Researcher: The target is 3-methylmercaptopropionyl-CoA ligase from Alphaproteobacteria, possibly just one domain: MSSIEIEETLYKNTKVLIAAVVARPDDKWGETPCAFIELKKDCKATEKEIIDFCKSHMANFKCPKKIIFQIIPKTSTGKIQKFQLREIVKEL

The starting binder is a nanobody, numbered sequentially along its chain: QVQLVESGGGLVQPGRSLRLSCAASGYSSKGRSMAWYRQAPGKQRELVASILSKGGTNYADSVKGRFTISRDNGKNTVYLQMNSLKPEDTAVYYCNVIAHDYWGQGTQVTVSS

Here is the predicted structure of the unmutated complex.
Amino acid sequence: MSSIEIEETLYKNTKVLIAAVVARPDDKWGETPCAFIELKKDCKATEKEIIDFCKSHMANFKCPKKIIFQIIPKTSTGKIQKFQLREIVKEL
Amino acid sequence: QVQLVESGGGLVQPGRSLRLSCAASGYSSKGRSMAWYRQAPGKQRELVASILSKGGTNYADSVKGRFTISRDNGKNTVYLQMNSLKPEDTAVYYCNVIAHDYWGQGTQVTVSS
Repeated sequence: MSSIEIEETLYKNTKVLIAAVVARPDDKWGETPCAFIELKKDCKATEKEIIDFCKSHMANFKCPKKIIFQIIPKTSTGKIQKFQLREIVKEL
Repeated sequence: QVQLVESGGGLVQPGRSLRLSCAASGYSSKGRSMAWYRQAPGKQRELVASILSKGGTNYADSVKGRFTISRDNGKNTVYLQMNSLKPEDTAVYYCNVIAHDYWGQGTQVTVSS
């Protein structure tokens, strides 16, 4: 799974303010991509819309299987804290 | 059956405070990542604050320093303390279970002179 490739694709979408992709454990495939997205102010998007956007820009098997719209946790210096996102994924 | 019930909203003057409560039933919010959202008339719903399973908190820039999210696991309740309220904070406030997309029906907060 290439989280960087998915993130780069998501940033092509003008509604996306911040994107972060983490692995979701999956009994069938071992891991699948789960994308967390913070939308720009006053923007609206659905999970289907974001997944379809990814499918139009990359091979289907690379696309995230789950989208969660949320504030992306950051350090005081602005670095994305993916470990917090992985904790949310474990709640799925 | 899972229910999230928000309370504590009301009409207040600018500069005042409110504390919102989100009581969960049929679902333990202990150790779960929870969020507060708000939706003003004519606007999309926006994320206000989150409290993660291990206790980390995150805030929208517009509320940092004024709002505090917390929880009381003994009461199965999540709180949003809202200080220094502004007219821009006027909205319906919703409680949410992040991972499972459970939502309450909301509580109205109106900040107006």

Where does it sit?

Modeller: Every structure and outcome here is computed rather than measured. The site spans a helical stretch of the target, including Gln84, Glu87, Ile88 and Glu91, and a loop carrying Gln70, Ile71 and Pro73. The nanobody's CDRs mainly meet the helix, while its framework Leu47 rests against the loop.

Researcher: What does the substitution G31S do in CDR1?

Modeller: It is expected to leave affinity about the same, so the starting design remains our baseline. Glycine has no stable contact, and serine only grazes target Glu91. Binder Arg32 and Ser53 gain hydrogen bonds to that glutamate without evident benefit.

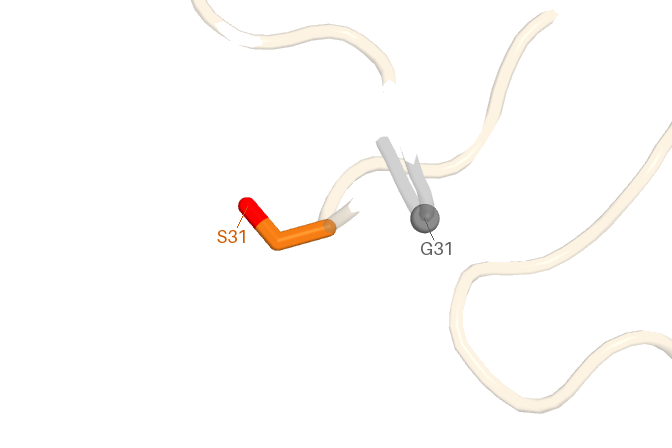
G31S, with the old side chain gray and the new orange; target residues, otherwise blue, are too distant to appear. Dashes in these pictures mark polar contacts in a single prediction; the text follows the consensus of the predictions, so the two can differ.

Researcher: And S50N, in CDR2?

Modeller: This is expected to enhance affinity and becomes the baseline. Serine scarcely reaches target Gln70, whereas asparagine lies against it and hydrogen-bonds to it and the Ile71 backbone. The longer amide apparently suits this loop, outweighing the loss of binder Tyr37's hydrogen bond and Lys54's salt bridge.

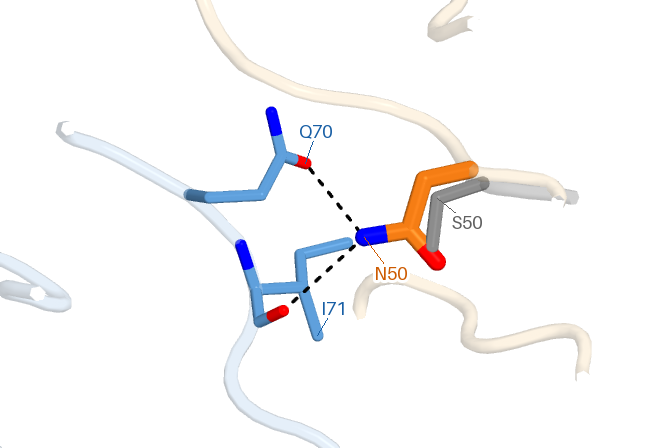
S50N beside target Gln70 and Ile71.

Researcher: What about N50L?

Modeller: Leucine is expected to reduce affinity. Though similar in size, its side chain cannot hydrogen-bond. The binder shifts, and residue 50 meets target Pro73 instead of Gln70.

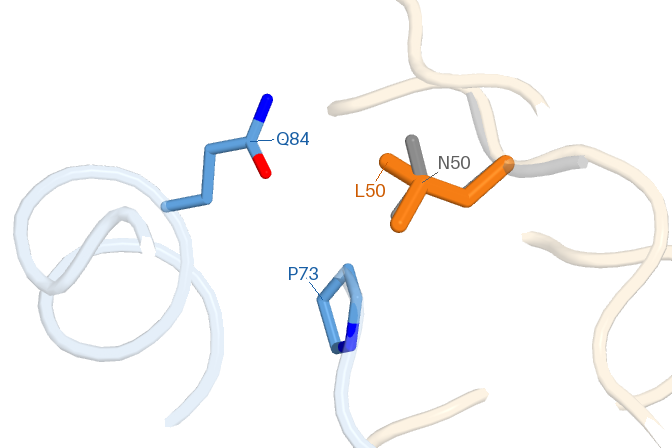
N50L near target Pro73 and Gln84, with the old binder overlaid on the new pose.

Researcher: Suppose N50T comes with Y59S, also in CDR2?

Modeller: Together they are expected to reduce affinity sharply. No reliable pose emerges, so the new contacts are unknown. Asn50's bonds seem more to lose than Tyr59's faint touch on target Ile71, but this step cannot separate them.

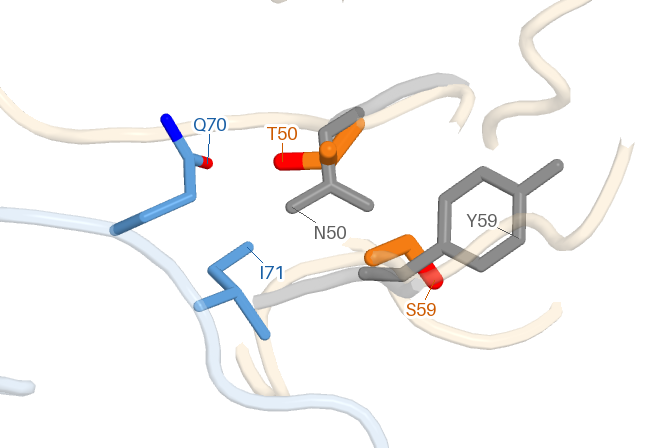
N50T and Y59S overlaid on the earlier pose, near target Gln70 and Ile71.

Researcher: How does N50F fare?

Modeller: Reduced affinity is expected. The ring leans on target Pro73 and Gln84, which apparently cannot compensate for asparagine's hydrogen bonds.

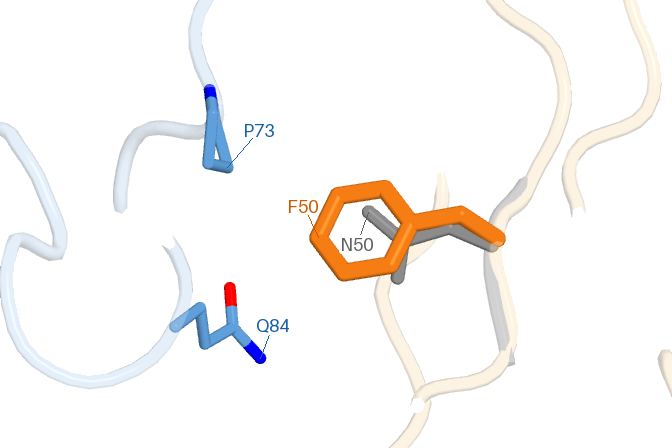
N50F near target Pro73 and Gln84, with the old binder overlaid on the new pose.

Researcher: What about G31S with K54G in CDR2?

Modeller: The pair is expected to enhance affinity and is carried forward. Lysine's packing against target Glu87 disappears, and neither new residue makes a lasting contact. However, binder Ser53 bonds to target Glu91, and binder Ile98 meets target Ile88, so the benefit may be indirect.

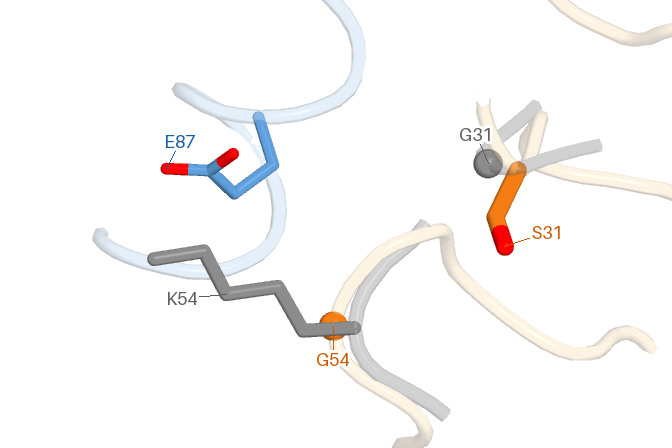
K54G and G31S, with target Glu87.

Researcher: And N50V on that baseline?

Modeller: Valine is expected to reduce affinity greatly. Short, branched and nonpolar, it keeps none of asparagine's contacts, and binder Leu47 also loses target Gln70.

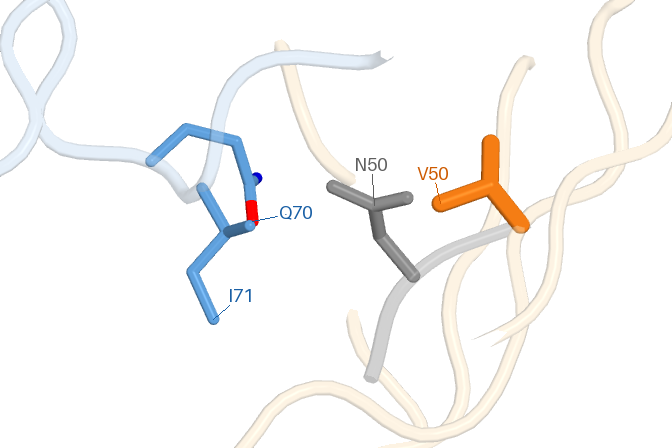
N50V beside target Gln70 and Ile71.

Researcher: What does Y59F do?

Modeller: Removing the hydroxyl is expected to enhance affinity, and Phe59 joins the baseline. Either ring only brushes target Ile71, so direct contact explains little. Elsewhere, binder Gly56's backbone bonds to target Gln84, and binder Ser33 replaces Ile98 against target Ile88.

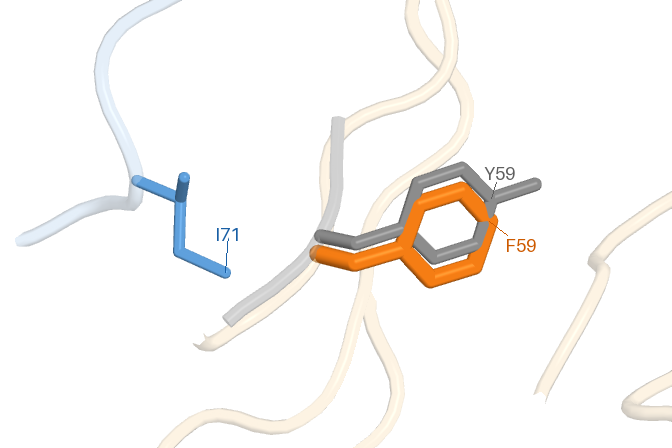
Y59F beside target Ile71.

Researcher: How about G56I, in CDR2?

Modeller: It is expected to reduce affinity substantially. Isoleucine packs against target Phe83 and Gln84, but glycine's backbone bond to Gln84 goes, as does binder Asn50's bond to target Ile71. The added bulk may sit poorly in this version of the loop.

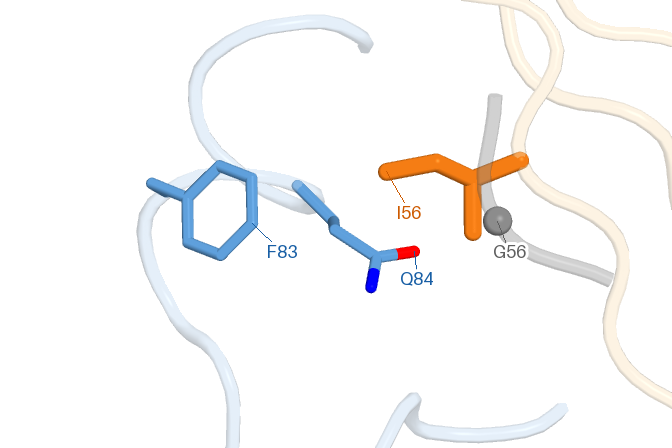
G56I beside target Phe83 and Gln84.

Researcher: And the reversion N50S?

Modeller: A large reduction in affinity is expected. Serine hardly reaches target Gln70 and loses the amide's bonds, suggesting that this position needs length as well as polarity.

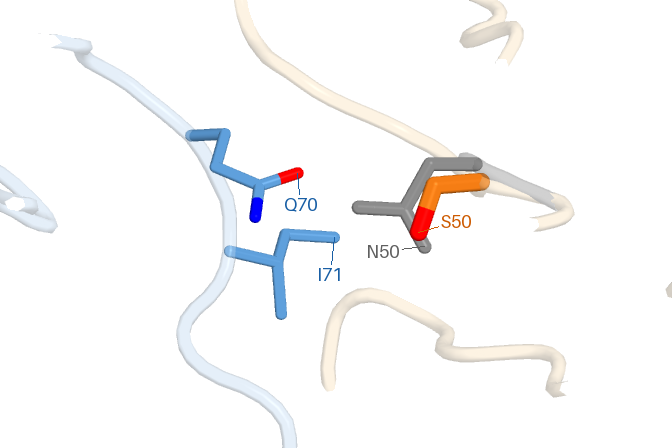
N50S beside target Gln70 and Ile71.

Researcher: What if N50S, G56I and F59Y come together?

Modeller: That step is expected to reduce affinity markedly. Residue 50 loses its hydrogen bonds, residue 56 trades its backbone bond for packing against target Phe83 and Gln84, and residue 59 remains peripheral. Each substitution runs against a preference already seen singly.

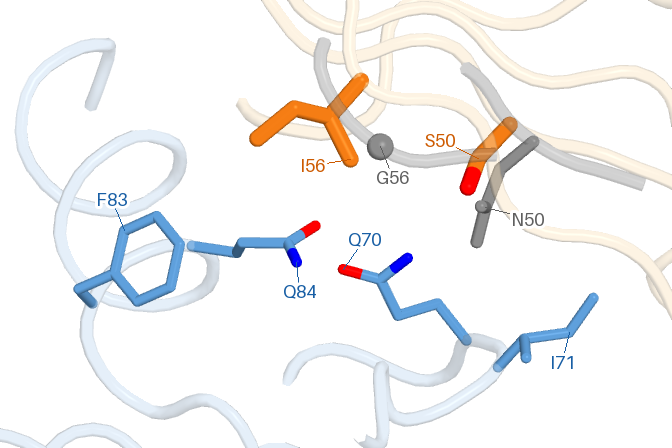
N50S and G56I, with target Gln70, Ile71, Phe83 and Gln84.

Researcher: What about S33Y, in CDR1?

Modeller: Tyrosine is expected to reduce affinity severely. Serine nestles against target Ile88 and bonds to Glu91 through its backbone and side chain. The variant has no dependable pose; plausibly, the ring cannot fit there.

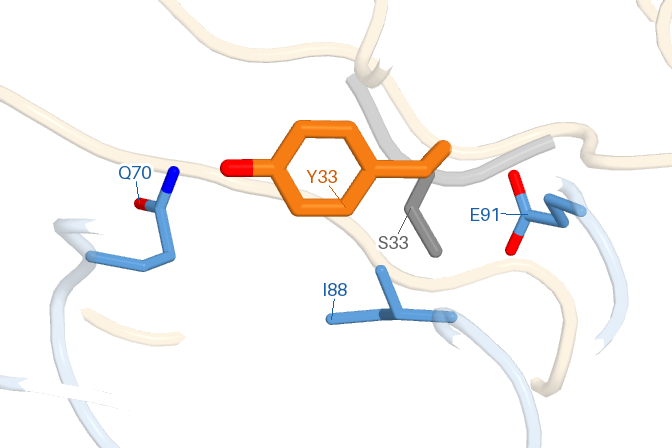
S33Y overlaid on the earlier pose, near target Gln70, Ile88 and Glu91.

Researcher: And N50S and F59Y with H100Y, in CDR3?

Modeller: These are expected to reduce affinity strongly. Tyr100 preserves histidine's bond to the target's Glu91 backbone and its contact with Leu92, adding packing against Glu91. Losing Asn50's bonds could account for the decline, leaving Tyr100's own effect unknown.

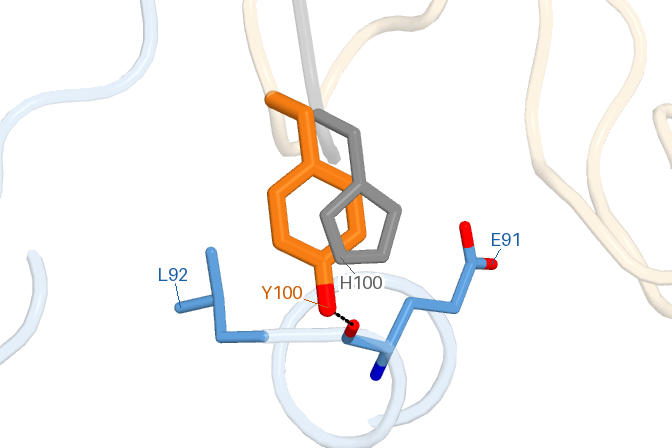
H100Y beside target Glu91 and Leu92.

Researcher: What happens next door with A99W?

Modeller: Expected affinity falls steeply. Tryptophan touches target Glu91 and Leu92 as alanine does, but binder His100 loses its hydrogen bond and Ser33 leaves target Ile88. The bulky ring probably displaces its neighbours.

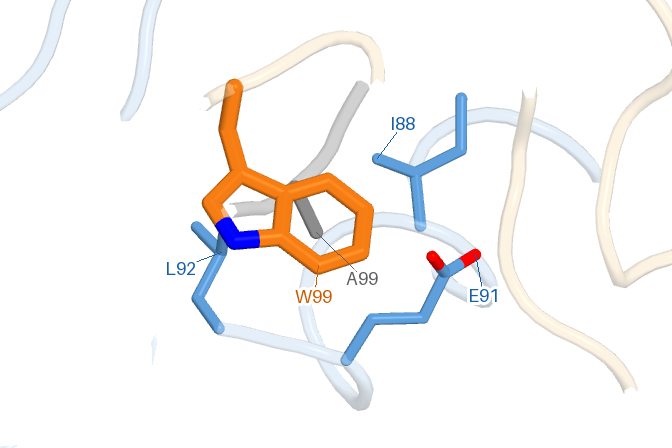
A99W near target Ile88, Glu91 and Leu92.

Researcher: How do G54S, G56I and A99G fare together?

Modeller: They are expected to enhance affinity, and all enter the baseline. Ser54 bonds to target Glu87, where glycine offered no contact. Ile56 exchanges a backbone bond for packing against target Phe83 and Gln84, while Gly99 gives up alanine's packing. Binder Tyr37 and Asn58 gain bonds to target Gln70 and Gln84 respectively, although Asn50 loses its bond to target Ile71.

Since G56I alone is unfavorable, context evidently matters. Perhaps its companions let the binder settle differently, but no single substitution can take the credit.

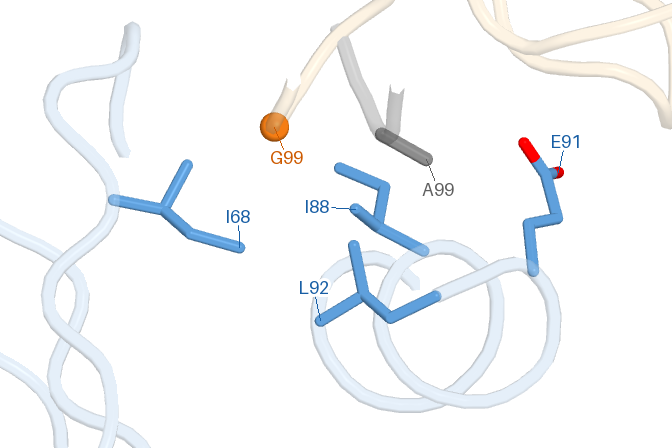
A99G near target Ile68, Ile88, Glu91 and Leu92.

Researcher: What about N50Y, L52E and S53Y, all in CDR2?

Modeller: This combination is expected to reduce affinity drastically, and it yields no trustworthy pose. Large rings replace the hydrogen-bond partners of target Gln70 and Glu91. An acid replaces the leucine lying against target Gln84, Glu87 and Ile88. Crowding and charge repulsion are both plausible.

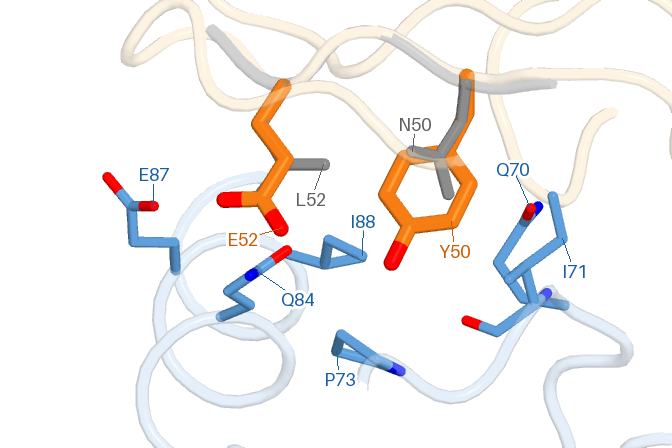
L52E and N50Y overlaid on the earlier pose, near target Gln70, Gln84, Glu87 and Ile88.

Researcher: And N58L, further along CDR2?

Modeller: It is expected to reduce affinity considerably. Asparagine's bond to target Gln84 gives way to packing against Ile71 and Pro73. Binder Ser54 switches from target Glu87 to Gln84, and Ile56 loses target Phe83, suggesting that the amide helps align CDR2.

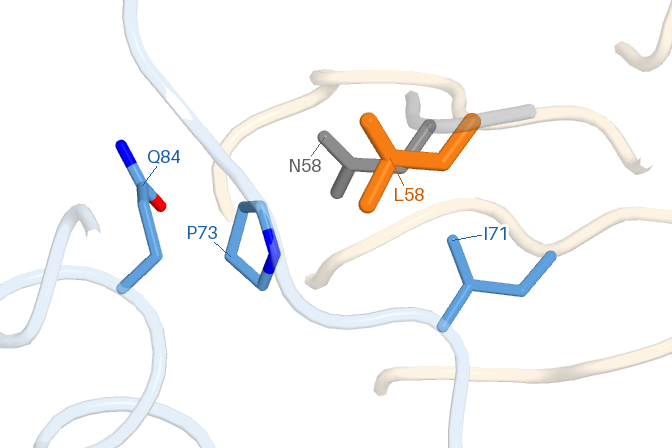
N58L near target Ile71, Pro73 and Gln84.

Researcher: What follows from F59Y with G99A and D101N in CDR3?

Modeller: Much lower affinity is expected. Ala99 regains packing against target Glu91 and Leu92, and binder His100 recovers its hydrogen bond. Residue 59 still skims target Ile71, and residue 101 has no steady partner either way. The contacts do not explain this result.

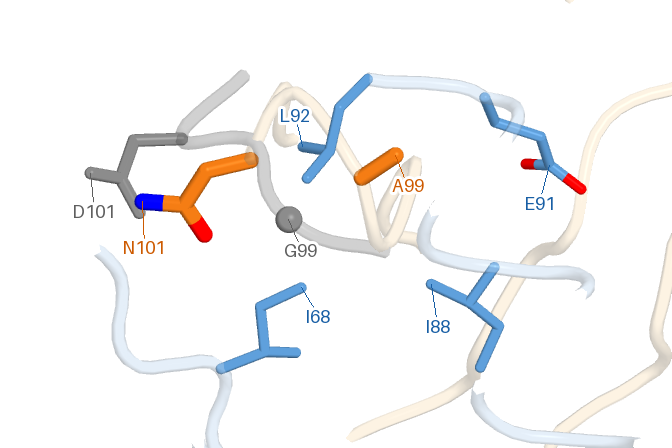
G99A and D101N, with target Ile68, Ile88, Glu91 and Leu92.

Researcher: And S53N with S54D?

Modeller: The pair is expected to reduce affinity greatly. Asn53 keeps serine's bond to target Glu91, but Asp54 bonds to target Gln84 instead of Glu87, and binder Asn58 loses its bond there. Repulsion between the acids may contribute, though neither substitution is isolated.

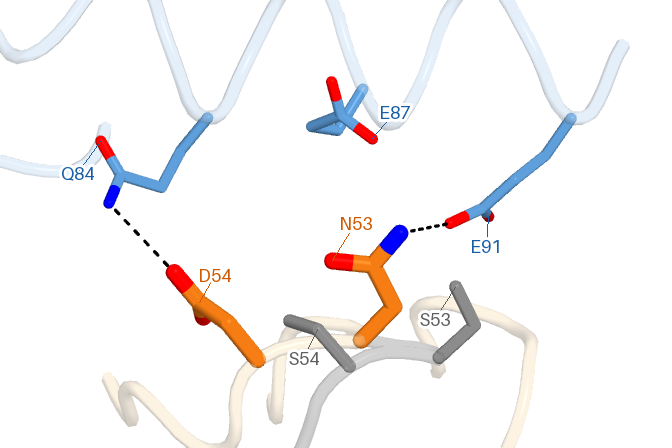
S53N and S54D near target Gln84, Glu87 and Glu91.

Researcher: Which design is best overall?

Modeller: The one carrying G31S, S50N, K54S, G56I, Y59F and A99G relative to the start. Its interface is confidently modelled, and its predicted affinity is far higher: QVQLVESGGGLVQPGRSLRLSCAASGYSSKSRSMAWYRQAPGKQRELVANILSSGITNFADSVKGRFTISRDNGKNTVYLQMNSLKPEDTAVYYCNVIGHDYWGQGTQVTVSS

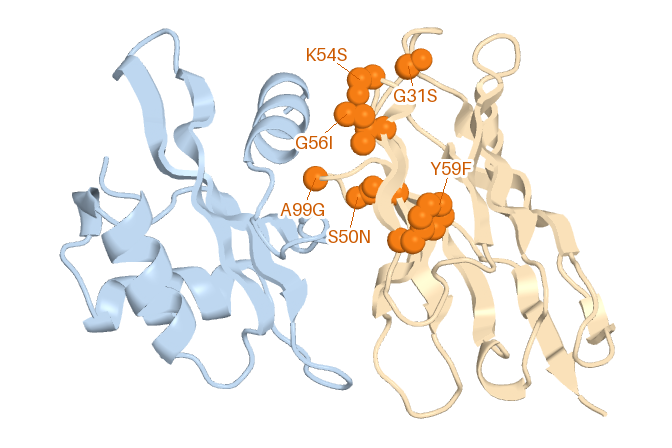
The final complex, with the target pale blue, the binder pale orange and changed side chains as orange spheres.

Researcher: So what does this target want from a binder?

Modeller: The predictions favor compact, uncharged hydrogen-bonding groups around a hydrophobic patch. Binder Asn50 and Asn58 offer amides to target Gln70 and Gln84, with framework Tyr37 also bonding to Gln70. Binder Ser33 and Ser53 meet target Glu91, and Ser54 meets target Glu87.

For packing, binder Leu47 covers target Ile71, while Leu52 and Ile98 cover target Ile88. On the binder, phenylalanine is preferred to tyrosine at 59, and Ile56 is favored only alongside Ser54 and Gly99.

The predictions argue against bulky rings at 33 or 99, shorter or nonpolar replacements for Asn50, and leucine at 58. More tentatively, they discourage acids at 52 or 54, facing the target's glutamate-bearing helix.